# A two-helix minibinder against an alanine acetyltransferase

Target, an alanine acetyltransferase from the Terrabacteria group (possibly one domain of it): MLMQGQAVYTRILLHSDAEALWRLKTENRGFFQPFEPVQDEASYTREAVKEYISHSLAEQEQGGSFSFGIFTPDDELIGRVRLSCIVRGAWQNANLGYMLAERWNGRGLMTEAVGLTLKFAFEHANLHRVQAGIMPHNLGSQRVAEKNGMRFEGLAERYLRIAGVWEDHRIYAITAEEWRERRSAAG

Starting binder, 63 residues: MSEEERKKELKEEIADLAEDIEIVYRMIFREYRNDPDMREALEILEKEVLKITKGLYEIIEEL

Predicted structure:
Amino acid sequence: MLMQGQAVYTRILLHSDAEALWRLKTENRGFFQPFEPVQDEASYTREAVKEYISHSLAEQEQGGSFSFGIFTPDDELIGRVRLSCIVRGAWQNANLGYMLAERWNGRGLMTEAVGLTLKFAFEHANLHRVQAGIMPHNLGSQRVAEKNGMRFEGLAERYLRIAGVWEDHRIYAITAEEWRERRSAAG
Amino acid sequence: MSEEERKKELKEEIADLAEDIEIVYRMIFREYRNDPDMREALEILEKEVLKITKGLYEIIEEL
Repeated sequence: MLMQGQAVYTRILLHSDAEALWRLKTENRGFFQPFEPVQDEASYTREAVKEYISHSLAEQEQGGSFSFGIFTPDDELIGRVRLSCIVRGAWQNANLGYMLAERWNGRGLMTEAVGLTLKFAFEHANLHRVQAGIMPHNLGSQRVAEKNGMRFEGLAERYLRIAGVWEDHRIYAITAEEWRERRSAAG
Repeated sequence: MSEEERKKELKEEIADLAEDIEIVYRMIFREYRNDPDMREALEILEKEVLKITKGLYEIIEEL
């Protein structure tokens, strides 16, 4: 599940990544908090991070999610990208979520990481559709989705509880057919 | 040493082994991730590392 890019690579988070993930979460807490579900203080411990990784690996084995780290060529963990709520059968859909450490923003790294994750989703995970819910004021994440060919489908009112409030989200999506057309057009 | 102390020590040794296996995998990956001839071998190794570490952590849960 390794996806090699030009400036970053992605791979599944492992138990040995717990310390790096803990640092990513704690050092960027203020930057991430406005864009994520409510987190209590217990969630910022090393033990909670170890539990998160163990749970993510168990879900991945069952095909319910894929939790990737975003890494520099020097193996620094700088962000996360996740496919979750995977439903098979007639839907074949995953939800996409992503975040990057504040100091690494503005360099095209998240756009590349999301592109690698979409390639995994359609070529390796055999999904039909990937969607992302993005808050209206999160212009950076919306641009990342658009640059990867995800279409705006509508406003989902009070879609998720973020930082204690049920927030509207803009729904972006891309299908396997659209992804293959983009890949063919790019050459 | 009590049975509880022996179990705790065994759990710690199993967790250390699981992390060491992952660390060695990451070292191999770092060395060969840009080598197209090694791509299939790295994918196989990833799968096997995930299987064995899962088994080790399942043993920890039973103890």

## The site

The binder began as two helices joined by a loop. In helix 1, Glu22, Tyr25 and Arg26 met the target's Leu14, His15 and Ser16, while Phe29 lay against the target's Leu2 and Tyr9. The binder's Arg30 and Arg33 formed salt bridges to the target's Asp75. From helix 2, Glu46 reached the target's Met1, Lys54 its Glu61, and Tyr57 its His15.

All complexes were modelled, so both the structures and the binding outcomes are predictions rather than measurements. Each trial edited the best design so far, called the parent.

## The binder's loop and helix faces

In trial 1, F29L with T53V was predicted to improve binding greatly. Phe29 had packed against the target's Leu2 and Tyr9, whereas the smaller leucine only grazed its Leu2 and Arg11. In helix 2, Thr53 had lacked a stable contact, and valine lightly touched the target's His15. The binder's Arg33 also stopped packing on target Pro73. These contacts do not explain so large a gain, and neither edit was tested alone. Both were carried forward.

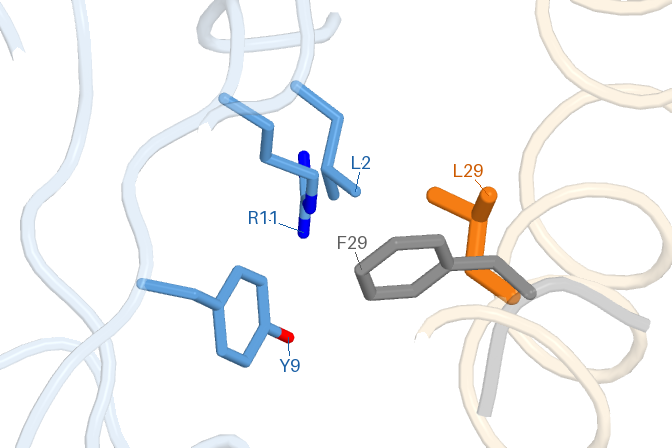
F29L near target Leu2, Tyr9 and Arg11, with the old side chain gray, the new one orange and the target's residues blue. Only one of the repeated predictions is pictured each time, with dashes for its possible hydrogen bonds; only those that persist from model to model count as bonds in the text.

The R33K and L50E variant of trial 2 probably bound far less strongly, according to the modelling, which found no reliable pose. The binder's Arg33 had packed on target Leu2 and Tyr9, hydrogen-bonded to Gln4 and the Pro73 backbone, and paired with Asp75. Lysine keeps the charge but cannot span as many partners as a guanidinium group. L50E, meanwhile, put a charge where leucine had brushed target Met1, Leu14, Leu57 and Gln60. Either edit could have been responsible.

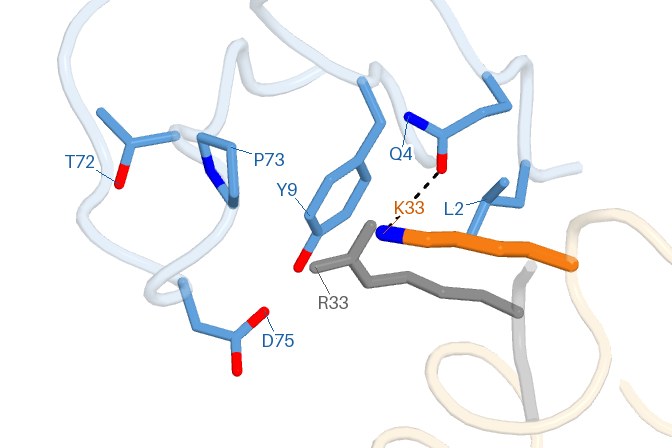
R33K with target Leu2, Gln4, Tyr9, Thr72, Pro73 and Asp75.

Trial 3 tested A15D, and the computed verdict was a severely impaired binder. Its placement became uncertain, although the binder's Ala15 had made no lasting target contact. The contacts offer no explanation, but aspartate favors helices much less than alanine and may have unsettled helix 1.

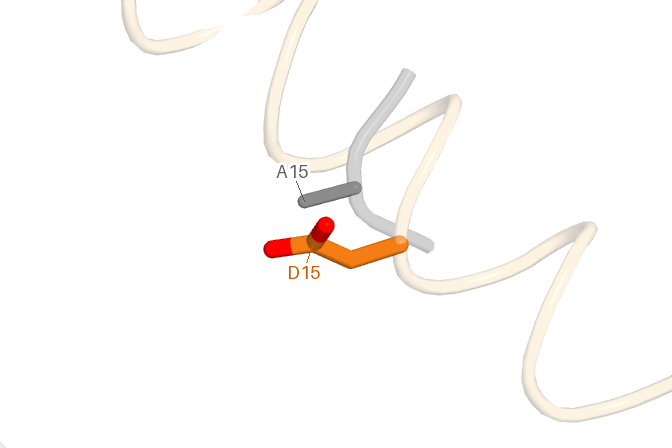
A15D laid onto the parent's pose, with no target residue near enough to draw.

V53F, in trial 4, was predicted to weaken binding sharply. Valine had just reached the target's His15, and with phenylalanine the binder could not be placed with confidence. A large ring probably did not fit a space that had accepted threonine and valine.

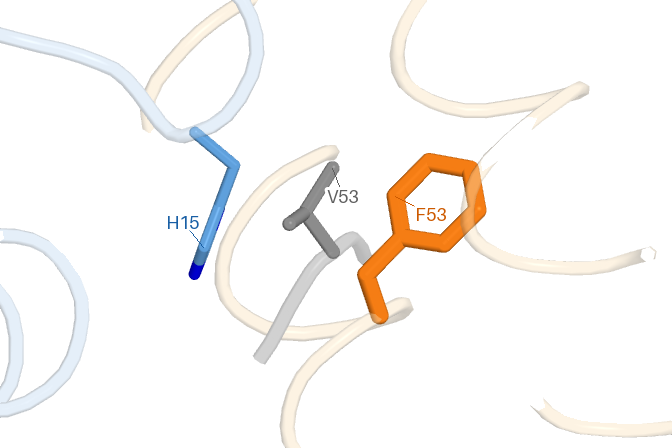
V53F laid onto the parent's pose, beside target His15.

## The target's Leu14 to Asp17 patch

The R26L and L50K variant of trial 5 was expected to bind much less strongly. Leu26 still packed on the target's Arg11 and Leu14, and it removed a positive charge near Arg11. However, it could not make arginine's hydrogen bonds to target Ser16 or its salt bridge to Asp17. Lys50 lost the light contacts of leucine. Elsewhere, the binder's Glu19 gained packing on target His15, and its Asn34 lost a hydrogen bond to target Gln4. The lost polar bonds at position 26 were a plausible cost, though L50K may have contributed.

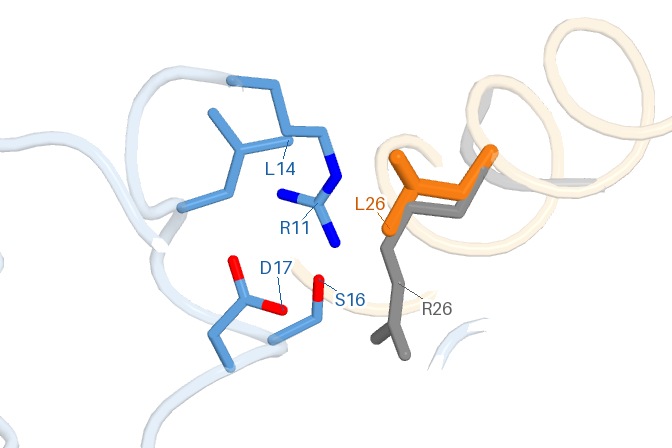
R26L with target Arg11, Leu14, Ser16 and Asp17.

For Y25F with Y57K, trial 6 returned a predicted verdict of a heavily impaired binder. The two tyrosines had rested on the target's Leu14 and His15, respectively. The binder now adopted a different pose, in which neither replacement held a contact. One edit removed only a hydroxyl and the other a whole ring, but their effects could not be separated.

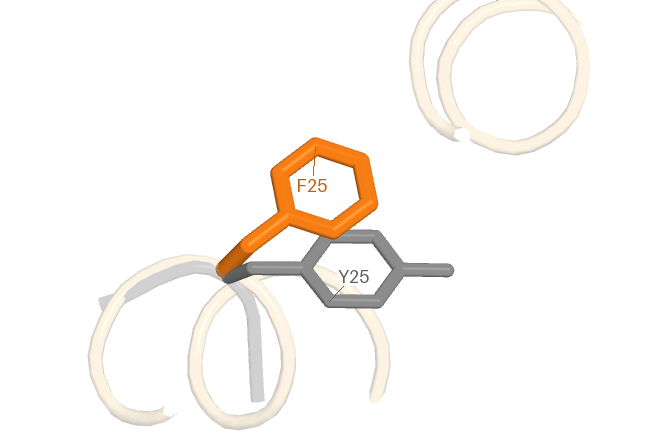
Y25F with the parent laid onto the new pose, and no target residue near enough to draw.

In trial 7, I23V with Y57N greatly weakened predicted binding. Valine lost isoleucine's faint contact with the target's Ser16, and the short, polar Asn57 only skimmed the target's His15. The binder's Arg26 also lost its hydrogen bond to the backbone of that serine. Both edits appeared to withdraw surface from the same patch.

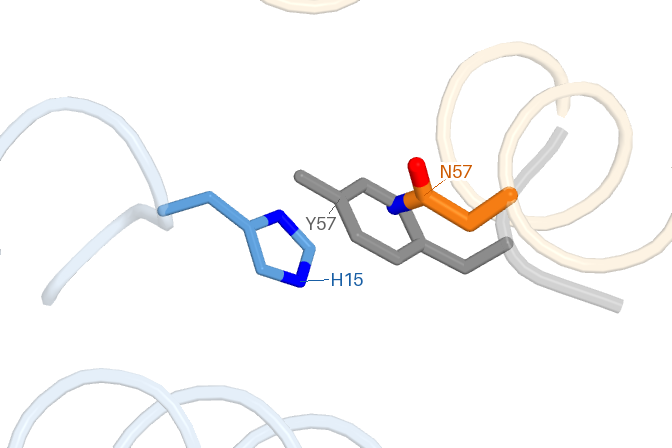
Y57N beside target His15.

The R26K and Y57R variant of trial 8 was also modelled as binding far less strongly. The pose changed, and neither new residue engaged the target consistently. Position 26 lost its links to target Arg11, Leu14, Ser16 and Asp17, and position 57 its packing on His15. This was the third large loss involving the binder's Tyr57, which suggested that its ring mattered, although each came with another edit.

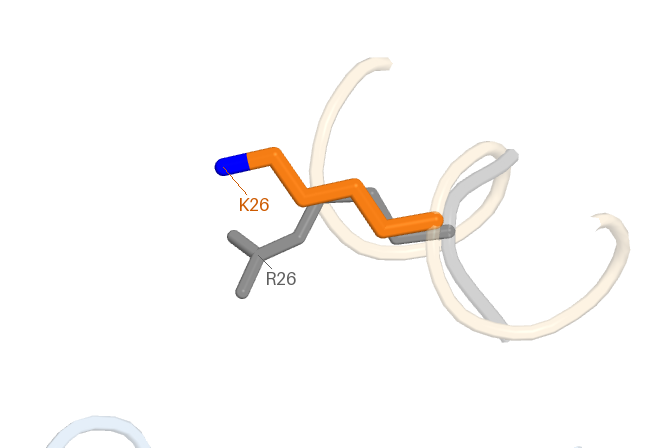
R26K with the parent laid onto the new pose, and no target residue near enough to draw.

Trial 9 made the single edit Y25Q, and the computed verdict was a much poorer binder. No dependable pose remained. Tyrosine had covered the target's Leu14, and a flexible, polar glutamine was presumably a poor partner for that hydrophobic side chain. Whether the ring alone would suffice stayed open, since Y25F had been tried only alongside Y57K.

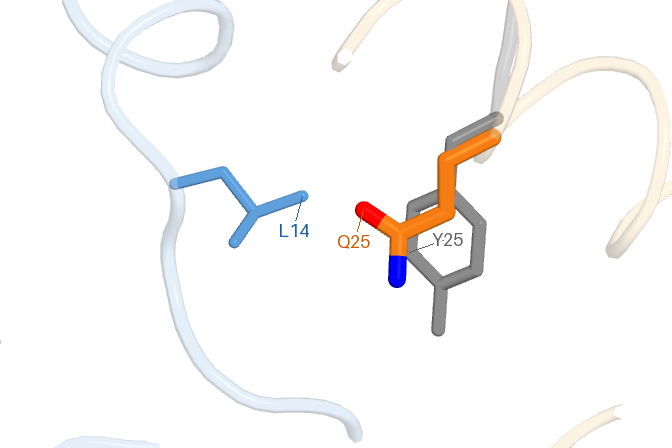
Y25Q beside target Leu14.

## The target's N-terminus and Ser16

R39F with E46M, in trial 10, was predicted to weaken binding greatly, and no convincing complex formed. The binder's Arg39 had made no stable contact, but its Glu46 had packed on the target's Met1 and hydrogen-bonded to that residue's backbone. Methionine is a poor substitute for that polar bond, and replacing arginine with a hydrophobic ring may have carried its own cost.

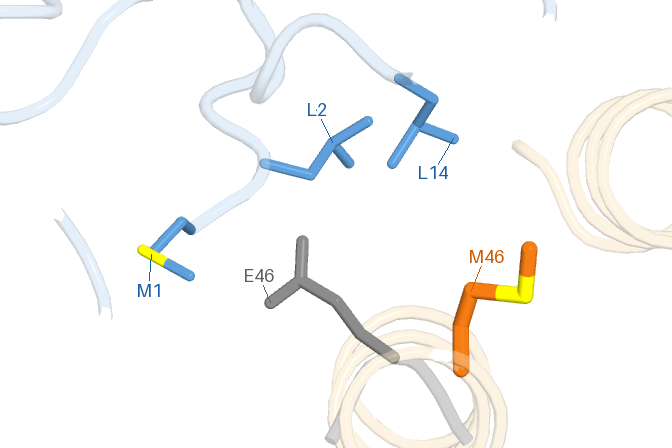
E46M laid onto the parent's pose, with target Met1, Leu2 and Leu14.

The R26K and N34S variant of trial 11 probably bound more strongly, going by the prediction. Lys26 kept the hydrogen bonds to target Ser16, the salt bridge to Asp17 and the packing on Arg11, though not that on Leu14. Ser34 gave up asparagine's hydrogen bond to target Gln4 and only brushed it, while the binder's Glu19 gained packing on target Ser16. The source of the gain was unclear. Lysine could evidently serve at position 26, which pointed to Y57R as the likelier problem in trial 8. Both edits entered the parent.

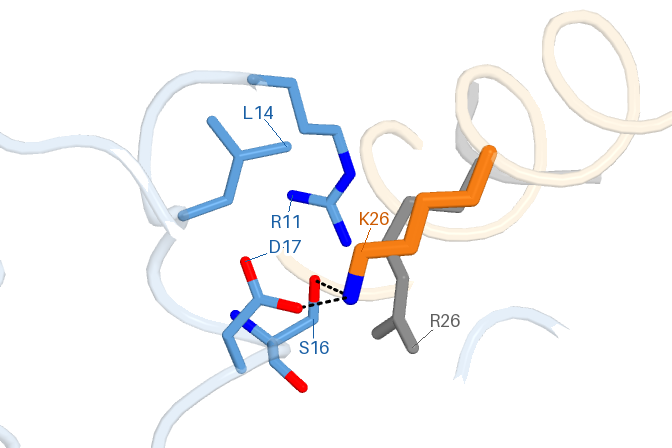
R26K with target Arg11, Leu14, Ser16 and Asp17.

For E43K with E46Q in trial 12, the modelled verdict was an impaired binder. Gln46 preserved both the packing and the backbone hydrogen bond at the target's Met1, and Lys43 lost only a marginal contact with its His124. With so little change in contacts, the cause may have been electrostatic, as helix 2 lost two negative charges and gained a positive one.

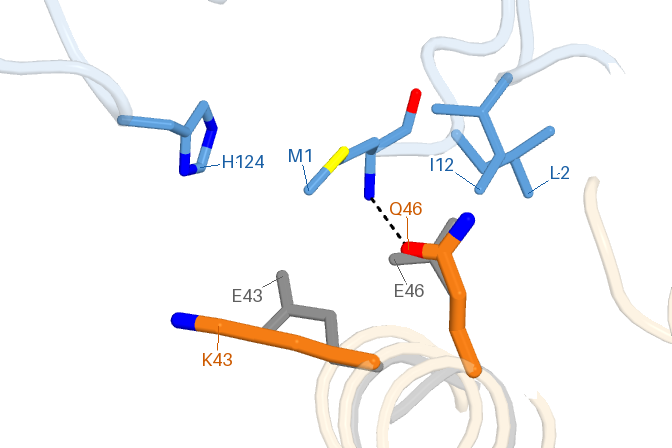
E46Q and E43K with target Met1, Leu2, Ile12 and His124.

In trial 13, E22K with E46A was predicted to weaken binding severely, leaving the pose unresolved. The binder's Glu22 had packed along target Leu14, His15 and Ser16, hydrogen-bonding to both the backbone and side chains of the last two. A carboxylate suits the exposed backbone NH groups at the start of a helix, and lysine cannot accept their hydrogen bonds. Ala46 also lacked the means to bond to target Met1, so two polar anchors went at once.

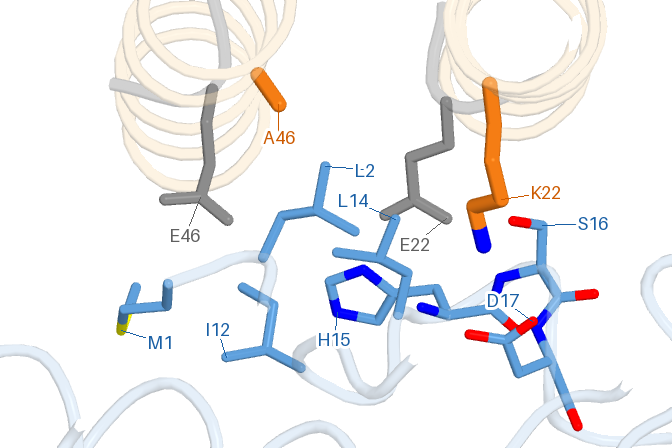
E22K and E46A laid onto the parent's pose, with target Met1, Leu2, Ile12 and Leu14 through Asp17.

## The target's Lys50 to Glu61 helix and its surroundings

The K54V variant of trial 14 was expected to bind more strongly. Lysine had packed on the target's Glu61 and formed a salt bridge with it. Valine gave up the bridge but packed against target Leu57, Ala58 and Glu61. The binder's Lys26 also regained target Leu14, Glu43 packed on target Met1, and Glu46 gained a hydrogen bond to the target's Leu2 backbone. Compact hydrophobic packing seemed to be worth more here than an ion pair, which water readily competes with. The edit was kept.

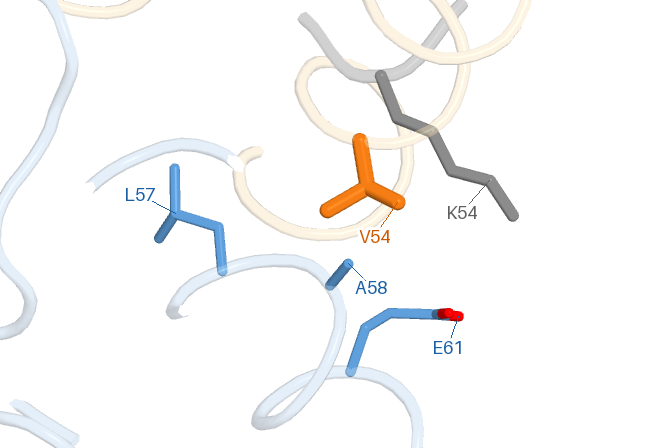
K54V with target Leu57, Ala58 and Glu61.

Trial 15 combined L29K and K51S, for a predicted verdict of a badly impaired binder. Lys29 packed on the target's Leu2, which leucine had only grazed, and Ser51 turned a faint contact with target Glu61 into a hydrogen bond. The added contacts did not account for the loss. A positive charge near target Leu2 and Arg11 may have been costly, as may the removal of one near Glu61.

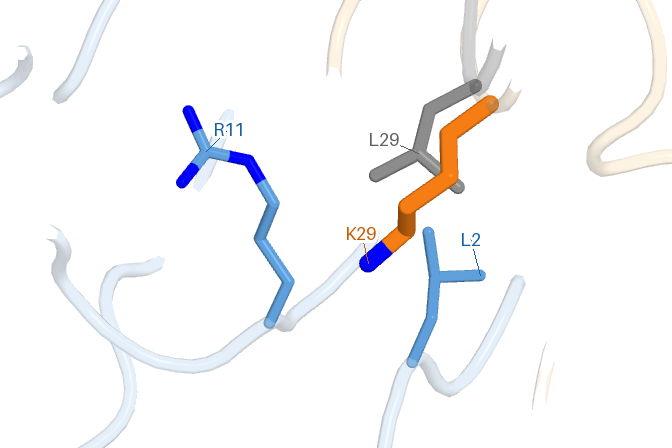
L29K with target Leu2 and Arg11.

I23T with L50Y, in trial 16, weakened computed binding by a wide margin. Tyr50 kept leucine's packing on target Leu57, Gln60 and Glu61 and added backbone hydrogen bonds to Leu57 and Glu61. Thr23 lost a light touch on target Ser16. The binder's Lys26, Arg33 and Glu43 also stopped packing on target Leu14, Leu2 and Met1, respectively. The larger ring may have propped the interface apart, although I23T could not be excluded.

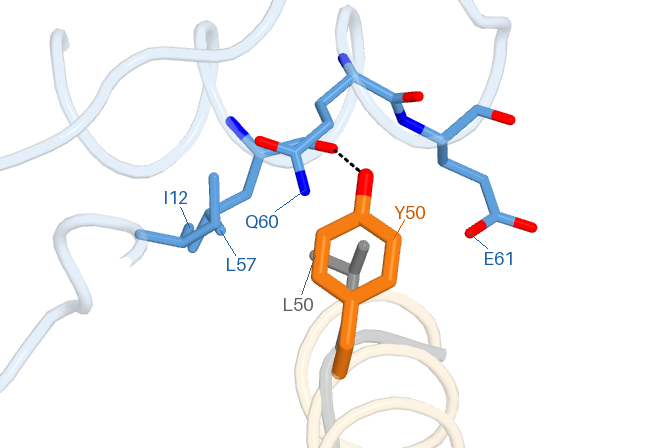
L50Y with target Ile12, Leu57, Gln60 and Glu61.

The E19Y and E43N variant of trial 17 was predicted to bind about as strongly as the parent. Tyr19 exchanged a salt bridge to the target's Lys50 for packing on its Ser16, and Asn43 packed on target Met1 as glutamate had. Both positions appeared tolerant, unless their effects cancelled. The parent was retained.

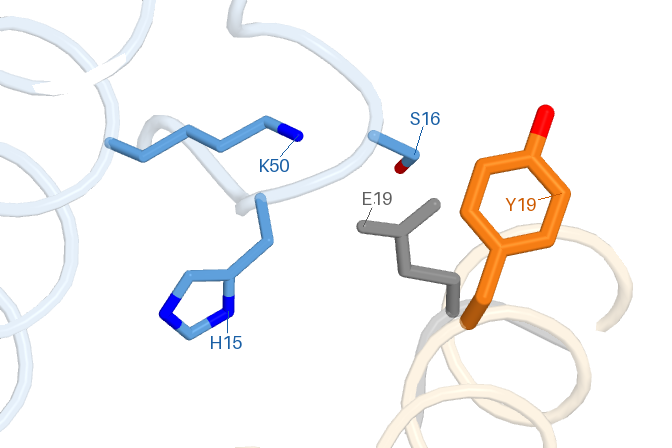
E19Y with target His15, Ser16 and Lys50.

For V53S with Y57N in trial 18, the computed verdict was a far weaker binder. Ser53 still grazed the target's His15 but no longer reached its Leu57. Asn57 replaced tyrosine's packing on target His15 with glancing contacts to His15 and Ser54. The binder's Lys26 and Glu43 also lost their packing on target Leu14 and Met1. Two small polar side chains probably left this end of the interface underfilled.

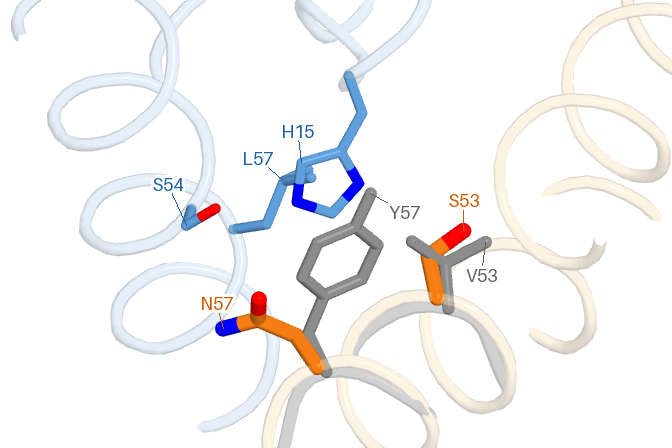
Y57N and V53S with target His15, Ser54 and Leu57.

## The resulting complex

The best design came from trial 14 and carried R26K, F29L, N34S, T53V and K54V. Its interface was modelled with confidence, and it was predicted to bind far better than the starting design.

Final binder: MSEEERKKELKEEIADLAEDIEIVYKMILREYRSDPDMREALEILEKEVLKIVVGLYEIIEEL

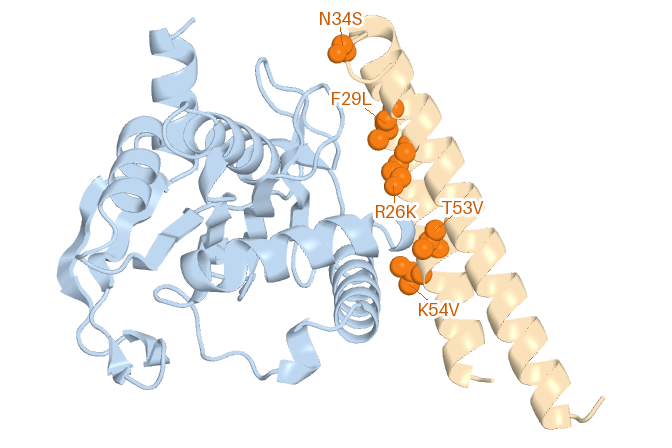
The final complex, with the target pale blue, the binder pale orange and side chains that differ from the start as orange spheres.

## What the target wants from a binder

At the target's Leu14 to Asp17 patch, the predictions favored an acidic binder residue at position 22, a basic hydrogen-bond donor at 26, and tyrosines at 25 and 57 to cover target Leu14 and His15. Nearby, the best design used binder Arg30 and Arg33 against target Asp75, and binder Glu46 against the target's N-terminal backbone.

Elsewhere the predictions favored modest aliphatic side chains: leucine at binder positions 29 and 50, and valine at 53 and 54. Binder positions 19 and 43 seemed to allow some variety.

The clearest edits to avoid, each tested alone, were phenylalanine at binder position 53, glutamine at 25 and aspartate at 15. Paired edits also argued against removing Glu22, Arg33, Glu46 or Tyr57 from the binder, placing lysine at 29, or putting a charge or a large ring at 50. Extra hydrogen bonds did not by themselves improve predicted binding, and a salt bridge could be worth trading for closer packing.